The target is the bacterial FAD assembly factor SdhE: MSRFHNSYYKVLDLTDLKKKTLWQCRRGLWELDAILTPFVENHFQNLDINQQNLLIKLLSYEDIDIFDILVTKKQVDLDNEMTKLVNLILSKHLETTKESI

The starting antibody Fv, with its heavy (H:) and light (L:) chains each numbered sequentially, is: VH: EVQLLESGGGLVQPGGSLRLSCAASGFTISDYYMSWVRQAPGKGLELVSDISKYRPRSATYYSDSVKDRFTISRDDSKNTLYLQMNSLRAEDTAVYYCTVMIEGFLAYWGQGTLVTVSS VL: DIQLTQSPSSLSASVGDRVTITCRASQSVDIVLFQSLHWYQQKPGKAPKLLIYRVSILESGVPSRFSGSGSGTDFTLTISSLQPEDFATYYCQHSYLSIVTFGGGTKVEIK

Every structure and every change in binding below is a computed prediction, not a measurement.

## Round 1

Problem: Do L:Ser36Arg and L:Tyr96Phe strengthen or weaken the complex with the target?

Solution: They are predicted to weaken it greatly, so the starting antibody remains the working design. L:Ser36 in CDR-L1 grazes target Trp30, and L:Tyr96 in CDR-L3 rests against target Phe67. Arginine may crowd the tryptophan, or the tyrosine hydroxyl may be missed, but the variant cannot be placed reliably enough to tell.

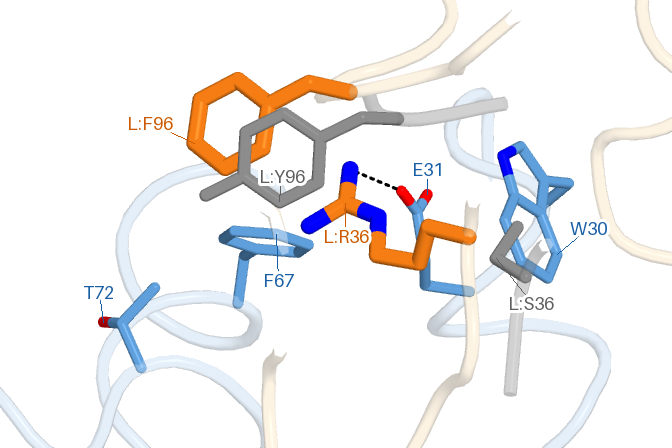
L:Ser36Arg and L:Tyr96Phe near target Trp30, Glu31, Phe67 and Thr72, with old side chains gray, new ones orange and target residues blue. Only one of the repeated predictions is pictured each time, with dashes for its possible hydrogen bonds; a bond that most other predictions lack is treated as absent in the text.

## Round 2

Problem: State whether H:Asp31Ser with H:Ser52Gly is favourable or unfavourable for binding.

Solution: Strongly unfavourable in the prediction, and the pair is dropped. H:Asp31 in CDR-H1 forms a salt bridge with target Arg26, while H:Ser52 in CDR-H2 brushes target Arg27 and Gly28. No dependable binding geometry emerges. Serine cannot supply the lost charge, and glycine may loosen its loop, so either could contribute.

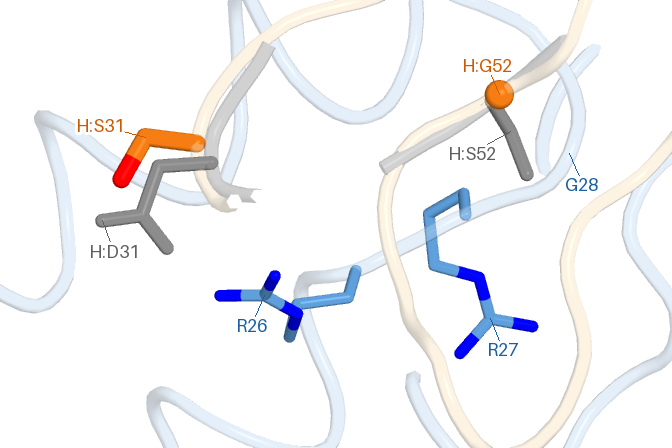
H:Asp31Ser and H:Ser52Gly overlaid on the earlier pose, with target Arg26, Arg27 and Gly28.

## Round 3

Problem: I only have budget for variants that improve binding. Does H:Pro56Ile with H:Glu103Asp qualify?

Solution: It doesn't; predicted binding falls steeply. H:Pro56 in CDR-H2 lies against target Trp23, and H:Glu103 in CDR-H3 just reaches target Trp30 and Ala34. The new contacts are uncertain. Proline's rigid ring may shape its loop, though the shortened acid could also matter.

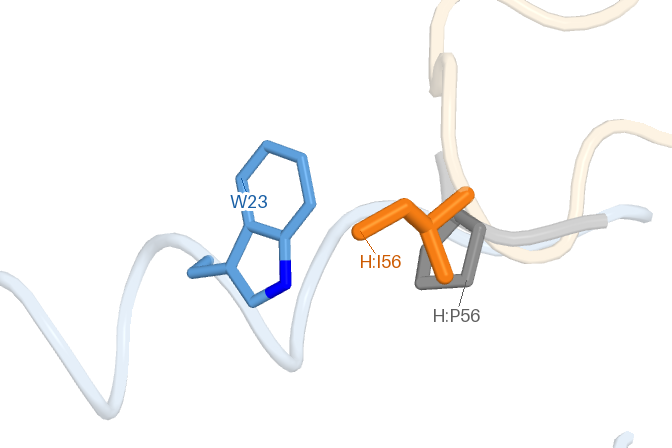
H:Pro56Ile overlaid on the earlier pose, beside target Trp23.

## Round 4

Problem: Assess whether L:Ser36Arg with L:Ser95Val damages binding to the target.

Solution: It does; modelled binding suffers badly, and neither mutation is kept. Both serines border target Trp30, with L:Ser95 in CDR-L3 making the firmer contact. Larger side chains may not fit there, although the variant's placement is unresolved. L:Ser36Arg has now appeared in two large losses, but never alone.

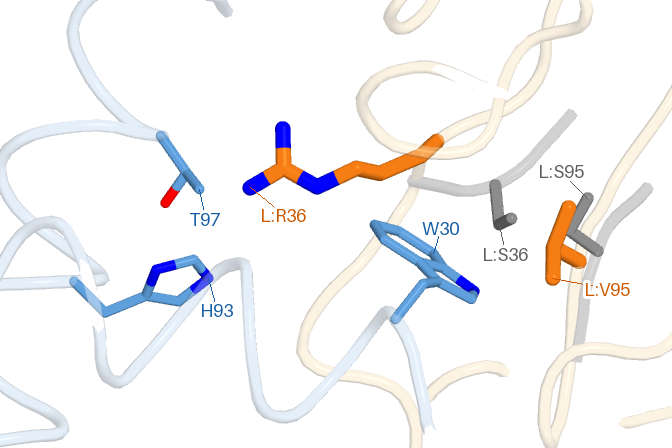
L:Ser36Arg and L:Ser95Val with target Trp30, His93 and Thr97.

## Round 5

Problem: Does H:Ser30Asn compromise recognition of the target?

Solution: No, predicted recognition is essentially unaffected, and serine stays. This CDR-H1 residue hydrogen-bonds to target Arg26 through its backbone both before and after the mutation, which probably explains why the side chain matters little.

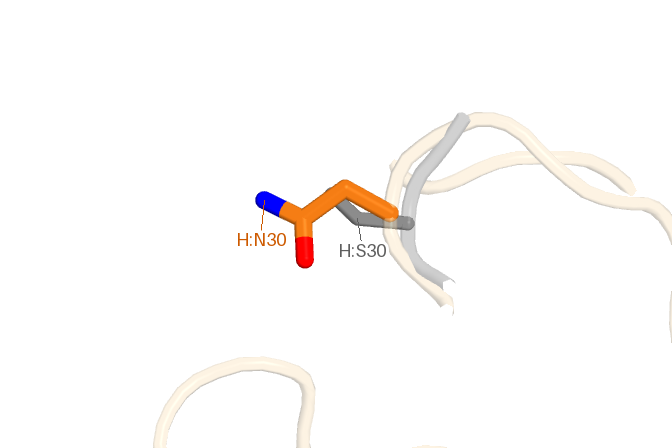
H:Ser30Asn, with no target residue near enough to draw.

## Round 6

Problem: Do H:Pro56Arg and L:Leu97Phe strengthen or weaken the complex?

Solution: They weaken the modelled complex and are set aside. H:Pro56 contacts target Trp23, while L:Leu97 in CDR-L3 nestles against target Leu29 and Phe67 and hydrogen-bonds through its backbone to target Glu31. The variant yields no trustworthy contacts. Both proline replacements accompany losses, suggesting a structural role, but neither is isolated.

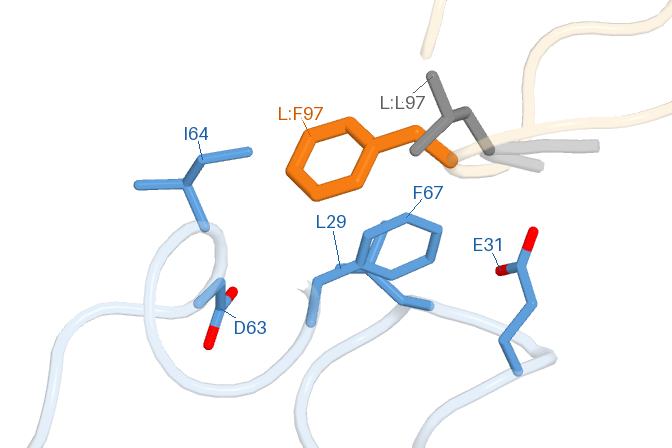
L:Leu97Phe among target Leu29, Glu31, Asp63, Ile64 and Phe67.

## Round 7

Problem: State whether H:Arg55Pro with H:Met101Asn is favourable or unfavourable for binding.

Solution: Unfavourable, as computed, so the working design stands. In CDR-H2, proline gives up H:Arg55's packing against target Arg26 and Arg27, leaving a backbone hydrogen bond to Arg26. In CDR-H3, the shorter, polar asparagine loses methionine's contact with target Trp30. H:Tyr33 and H:Tyr54 gain hydrogen bonds to target Asp33, but H:Ser30 and H:Asp31 release target Arg26, apparently a poor exchange overall.

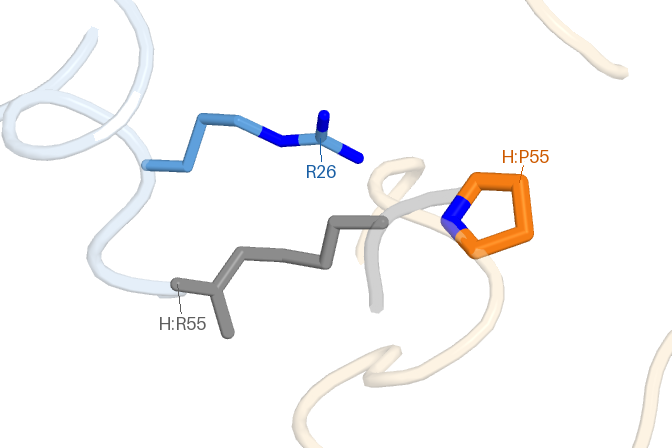
H:Arg55Pro beside target Arg26, with the old binder overlaid on the new pose.

## Round 8

Problem: My budget covers only improved binders. Does H:Ser30Glu with L:Arg54Gln qualify?

Solution: It doesn't; predicted binding is flat. H:Glu30 keeps the backbone hydrogen bond to target Arg26, as asparagine does. Glutamine in CDR-L2 loses arginine's hydrogen bond to target Ser100, and H:Arg55 slips off target Arg27. Neither contact appears essential in this combination.

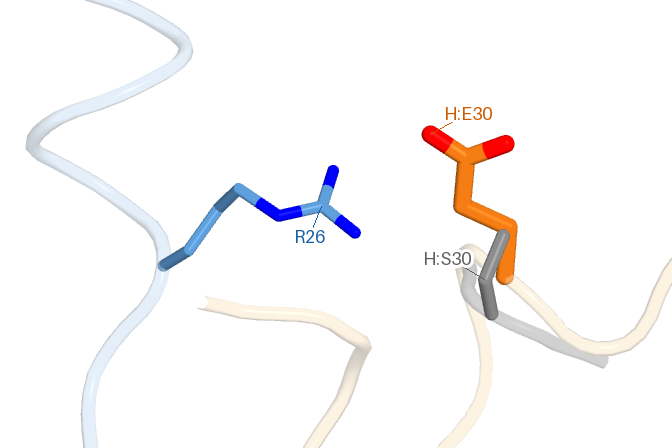
H:Ser30Glu beside target Arg26.

## Round 9

Problem: Assess whether H:Arg55Glu with H:Glu103Arg damages binding.

Solution: It does; computed binding suffers severely, and both charge reversals are discarded. H:Arg55 lies along target Arg26 and Arg27 and donates a hydrogen bond to the Arg26 backbone, which a glutamate side chain cannot do. H:Arg103 also adds bulk where glutamate skims target Trp30 and Ala34. Without a credible structure, either explanation remains tentative.

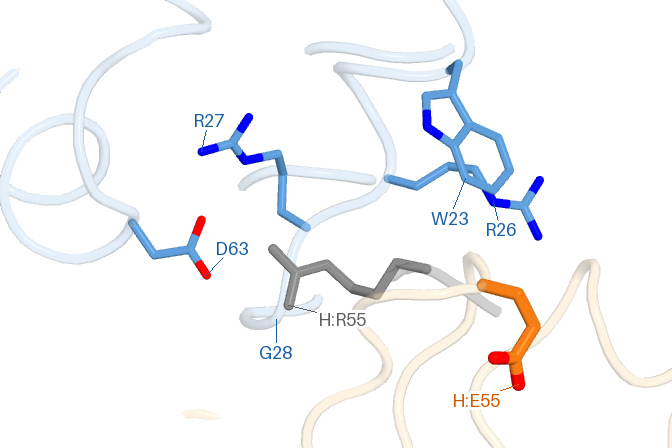
H:Arg55Glu overlaid on the earlier pose, with target Trp23, Arg26, Arg27, Gly28 and Asp63.

## Round 10

Problem: Do H:Gly104Ser and L:Tyr96Val compromise recognition of the target?

Solution: Yes, predicted recognition is compromised, so neither is retained. H:Gly104 in CDR-H3 sits at the edge of target Trp30, and L:Tyr96 meets target Phe67. Serine may restrict the loop, and valine offers no aromatic surface, but how this variant docks is unclear.

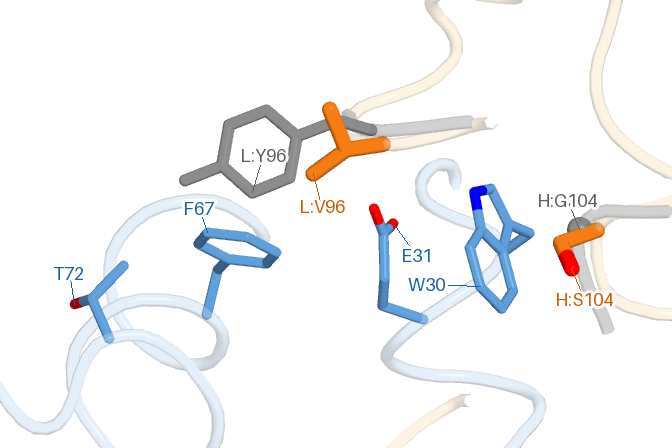
H:Gly104Ser and L:Tyr96Val with target Trp30, Glu31, Phe67 and Thr72.

## Round 11

Problem: Do L:Leu33Gly and L:Gln35Lys strengthen or weaken the complex?

Solution: They strengthen the predicted complex, and both CDR-L1 mutations enter the working design. L:Leu33 contacts target Val71, Leu90, His93 and Leu94, whereas glycine only grazes target Leu94 and Thr97. However, neighbouring L:Val32 takes over the Val71 contact and the backbone hydrogen bond to His93, while L:Phe34 leaves target Glu31.

Glycine's flexibility may let the loop settle more comfortably. Lysine makes no lasting contact where glutamine brushes target Ile101, yet its contribution cannot be excluded.

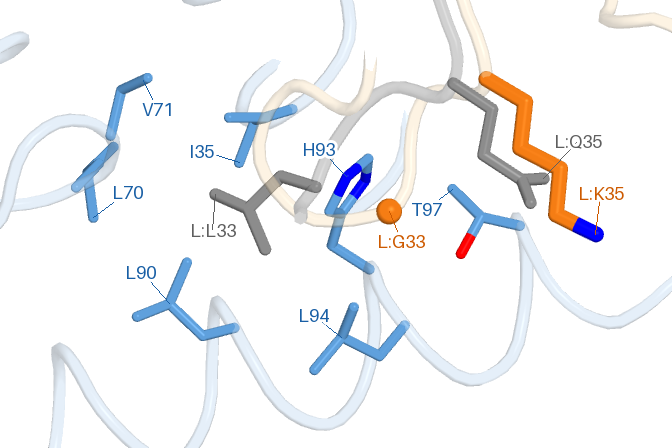
L:Leu33Gly and L:Gln35Lys with target residues including Val71, Leu90, His93, Leu94 and Thr97.

## Round 12

Problem: State whether L:Val32Ile is favourable or unfavourable for binding.

Solution: Neither; it looks neutral in the prediction, and valine stays. Isoleucine preserves the contact with target Val71 and the backbone hydrogen bond to target His93, but trades packing against His93 for target Leu90. L:Arg54 also regains its bond to target Ser100. This largely hydrophobic patch seems to accept either branched side chain.

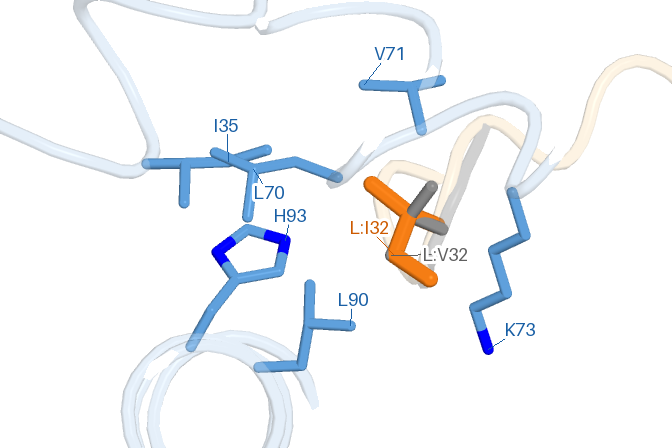
L:Val32Ile among target Ile35, Leu70, Val71, Lys73, Leu90 and His93.

## Round 13

Problem: I can only afford variants that improve binding. Does H:Tyr33Ser with L:Ile57Thr qualify?

Solution: It doesn't; expected binding goes down. H:Tyr33 in CDR-H1 spans target Gly28, Leu29, Trp30 and Asp33 and hydrogen-bonds to the target backbone, while little serine holds no steady contact. H:Met101 and L:Ser95 also lose target Trp30, and gains such as a salt bridge from H:Arg57 to target Glu62 evidently fail to compensate. The CDR-L2 mutation removes only a faint touch on target Ser100, making the missing ring the likelier cause.

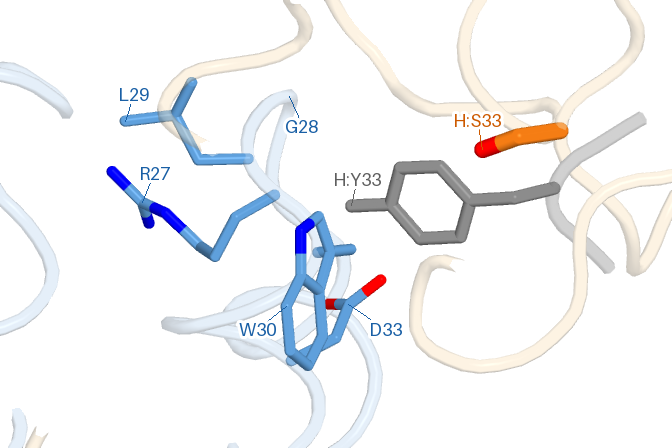
H:Tyr33Ser with target Arg27, Gly28, Leu29, Trp30 and Asp33.

## Round 14

Problem: Assess whether L:Leu97Tyr damages binding.

Solution: It doesn't; modelled binding is stable, and the working design keeps leucine. Tyrosine preserves the contacts with target Leu29, Glu31 and Phe67 and also reaches target Ile64, while H:Arg55 gains a salt bridge to target Asp63. A ring appears to fit here, though the contacts do not explain why these additions bring no gain.

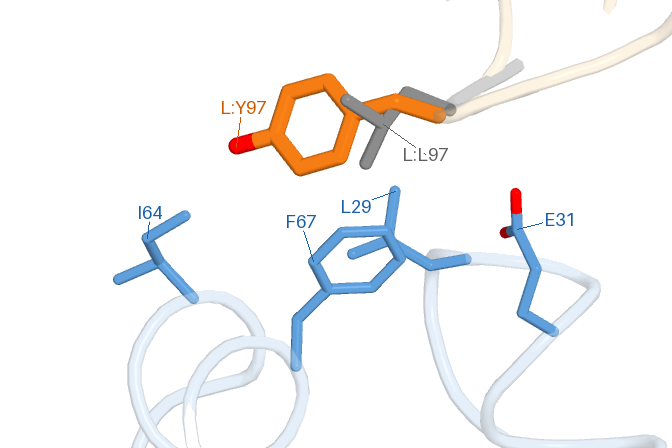
L:Leu97Tyr with target Leu29, Glu31, Ile64 and Phe67.

## Round 15

Problem: Do H:Asp31Lys and L:Ser95Asn compromise recognition of the target?

Solution: Yes, predicted recognition is severely compromised, and the pair is rejected. Lysine puts a positive charge where aspartate pairs with target Arg26, and asparagine enlarges a side chain lying against target Trp30. Repulsion and crowding are both plausible, but the variant's orientation is too uncertain to show either.

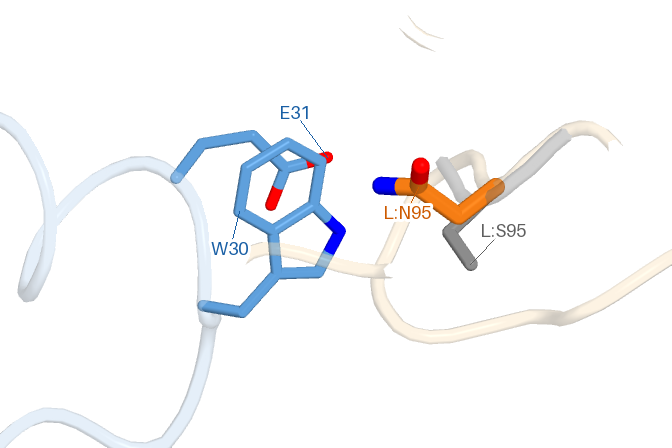
L:Ser95Asn overlaid on the earlier pose, with target Trp30 and Glu31.

## Round 16

Problem: Does H:Tyr54Glu strengthen or weaken the complex?

Solution: It strengthens the computed complex and joins the working design. This CDR-H2 residue keeps its backbone hydrogen bond to target Arg26 but loses its packing against target Trp23, so the contacts alone do not explain the gain. A negative charge may suit the neighbourhood of target Arg26 and Arg27, although no new salt bridge appears.

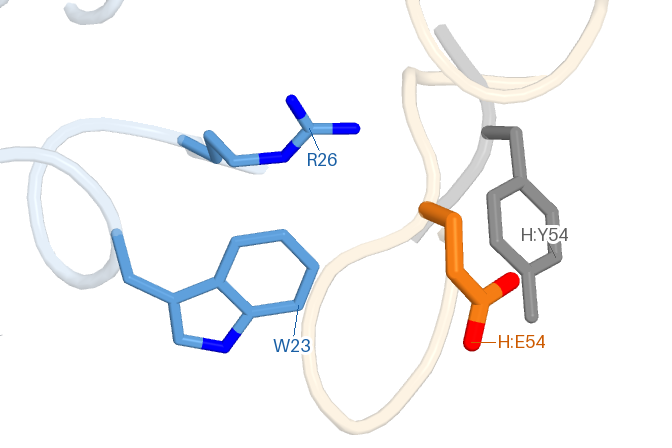
H:Tyr54Glu beside target Trp23 and Arg26.

## Round 17

Problem: State whether H:Tyr33Phe with H:Lys53Arg is favourable or unfavourable for binding.

Solution: Favourable in the prediction, and both are carried forward. Phenylalanine gives up tyrosine's hydrogen bonds to the target backbone but still covers target Leu29, Trp30 and Asp33, and picks up target Gly28 as H:Ser52 releases it.

In CDR-H2, arginine retains lysine's packing and its salt bridge to target Asp33, and adds a hydrogen bond to target Thr37, despite approaching the like-charged target Arg26. H:Glu54 now meets target Trp23 too. The preserved ring and arginine's longer reach may both help, but their effects cannot be separated.

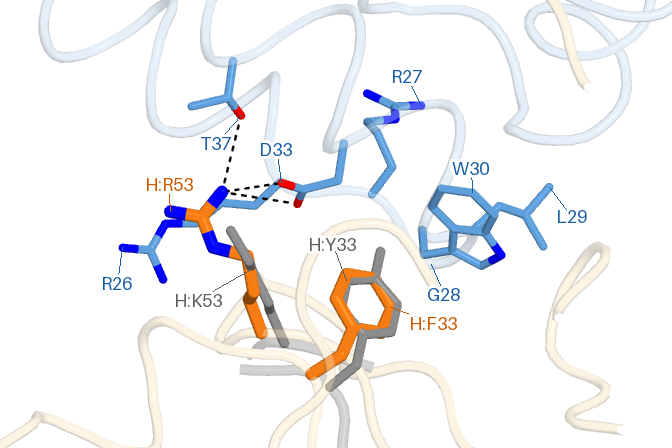
H:Tyr33Phe and H:Lys53Arg with target residues Arg26 through Trp30, Asp33 and Thr37.

## Round 18

Problem: My budget allows only gains in binding. Does H:Glu103Tyr with L:Ser95Ala qualify?

Solution: It doesn't; predicted binding goes down. Tyrosine firms up glutamate's light contact with target Ala34, and alanine still lies against target Trp30, but L:Phe34 loses target Ile35. The new ring may disturb nearby packing, or the serine hydroxyl may matter; the contacts do not settle which.

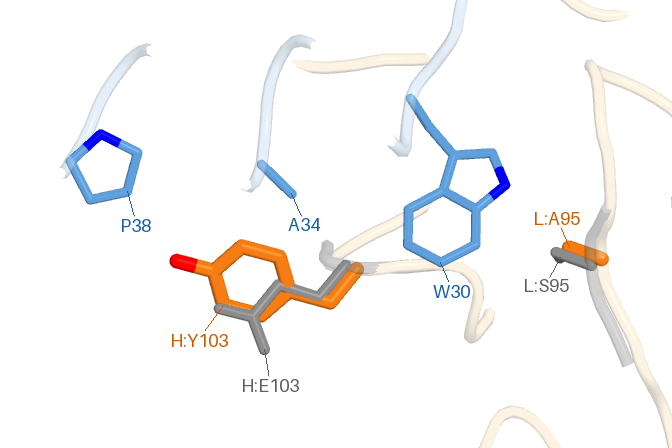
H:Glu103Tyr and L:Ser95Ala with target Trp30, Ala34 and Pro38.

## The resulting design

The best design is the working design from round 17, carrying H:Tyr33Phe, H:Lys53Arg, H:Tyr54Glu, L:Leu33Gly and L:Gln35Lys. Its predicted binding is far better than the starting antibody's, with moderate confidence in the modelled interface.

Its sequence is: VH: EVQLLESGGGLVQPGGSLRLSCAASGFTISDYFMSWVRQAPGKGLELVSDISRERPRSATYYSDSVKDRFTISRDDSKNTLYLQMNSLRAEDTAVYYCTVMIEGFLAYWGQGTLVTVSS VL: DIQLTQSPSSLSASVGDRVTITCRASQSVDIVGFKSLHWYQQKPGKAPKLLIYRVSILESGVPSRFSGSGSGTDFTLTISSLQPEDFATYYCQHSYLSIVTFGGGTKVEIK

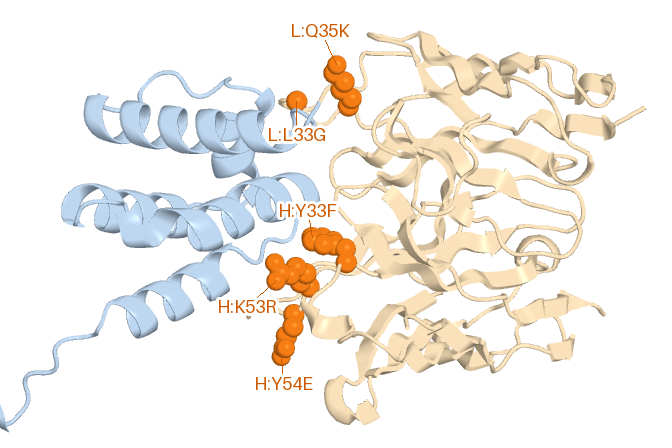
The whole final complex, with the target pale blue, the binder pale orange and side chains that differ from the start as orange spheres.

## What SdhE wants from a binder

Around target Leu29 and Trp30, the predictions favour an aromatic ring at H:33, which needs no hydroxyl when paired with H:Arg53, supported by H:Met101, L:Ile31, L:Phe34 and a small L:Ser95. Target Phe67 is met by aromatic L:Tyr96 and by leucine or tyrosine at L:97. Toward target Val71 and His93, valine or isoleucine serves at L:32, in a loop carrying L:Gly33 and L:Lys35.

Around target Arg26, the predictions favour acids at H:31 and H:54, with H:Arg53 reaching target Asp33 and Thr37, H:Arg55 engaging the target backbone and Asp63, and H:Pro56 against target Trp23. H:30 works through its backbone and tolerates both replacements tried.

The mutations to avoid are those that accompany predicted losses: removing the H:33 ring or the H:31 acid, replacing H:Arg55, H:Pro56 or L:Tyr96, and altering the close surroundings of target Trp30 at L:36, L:95, H:101, H:103 or H:104. All of those losses come from paired mutations, so the blame on any single position remains an inference.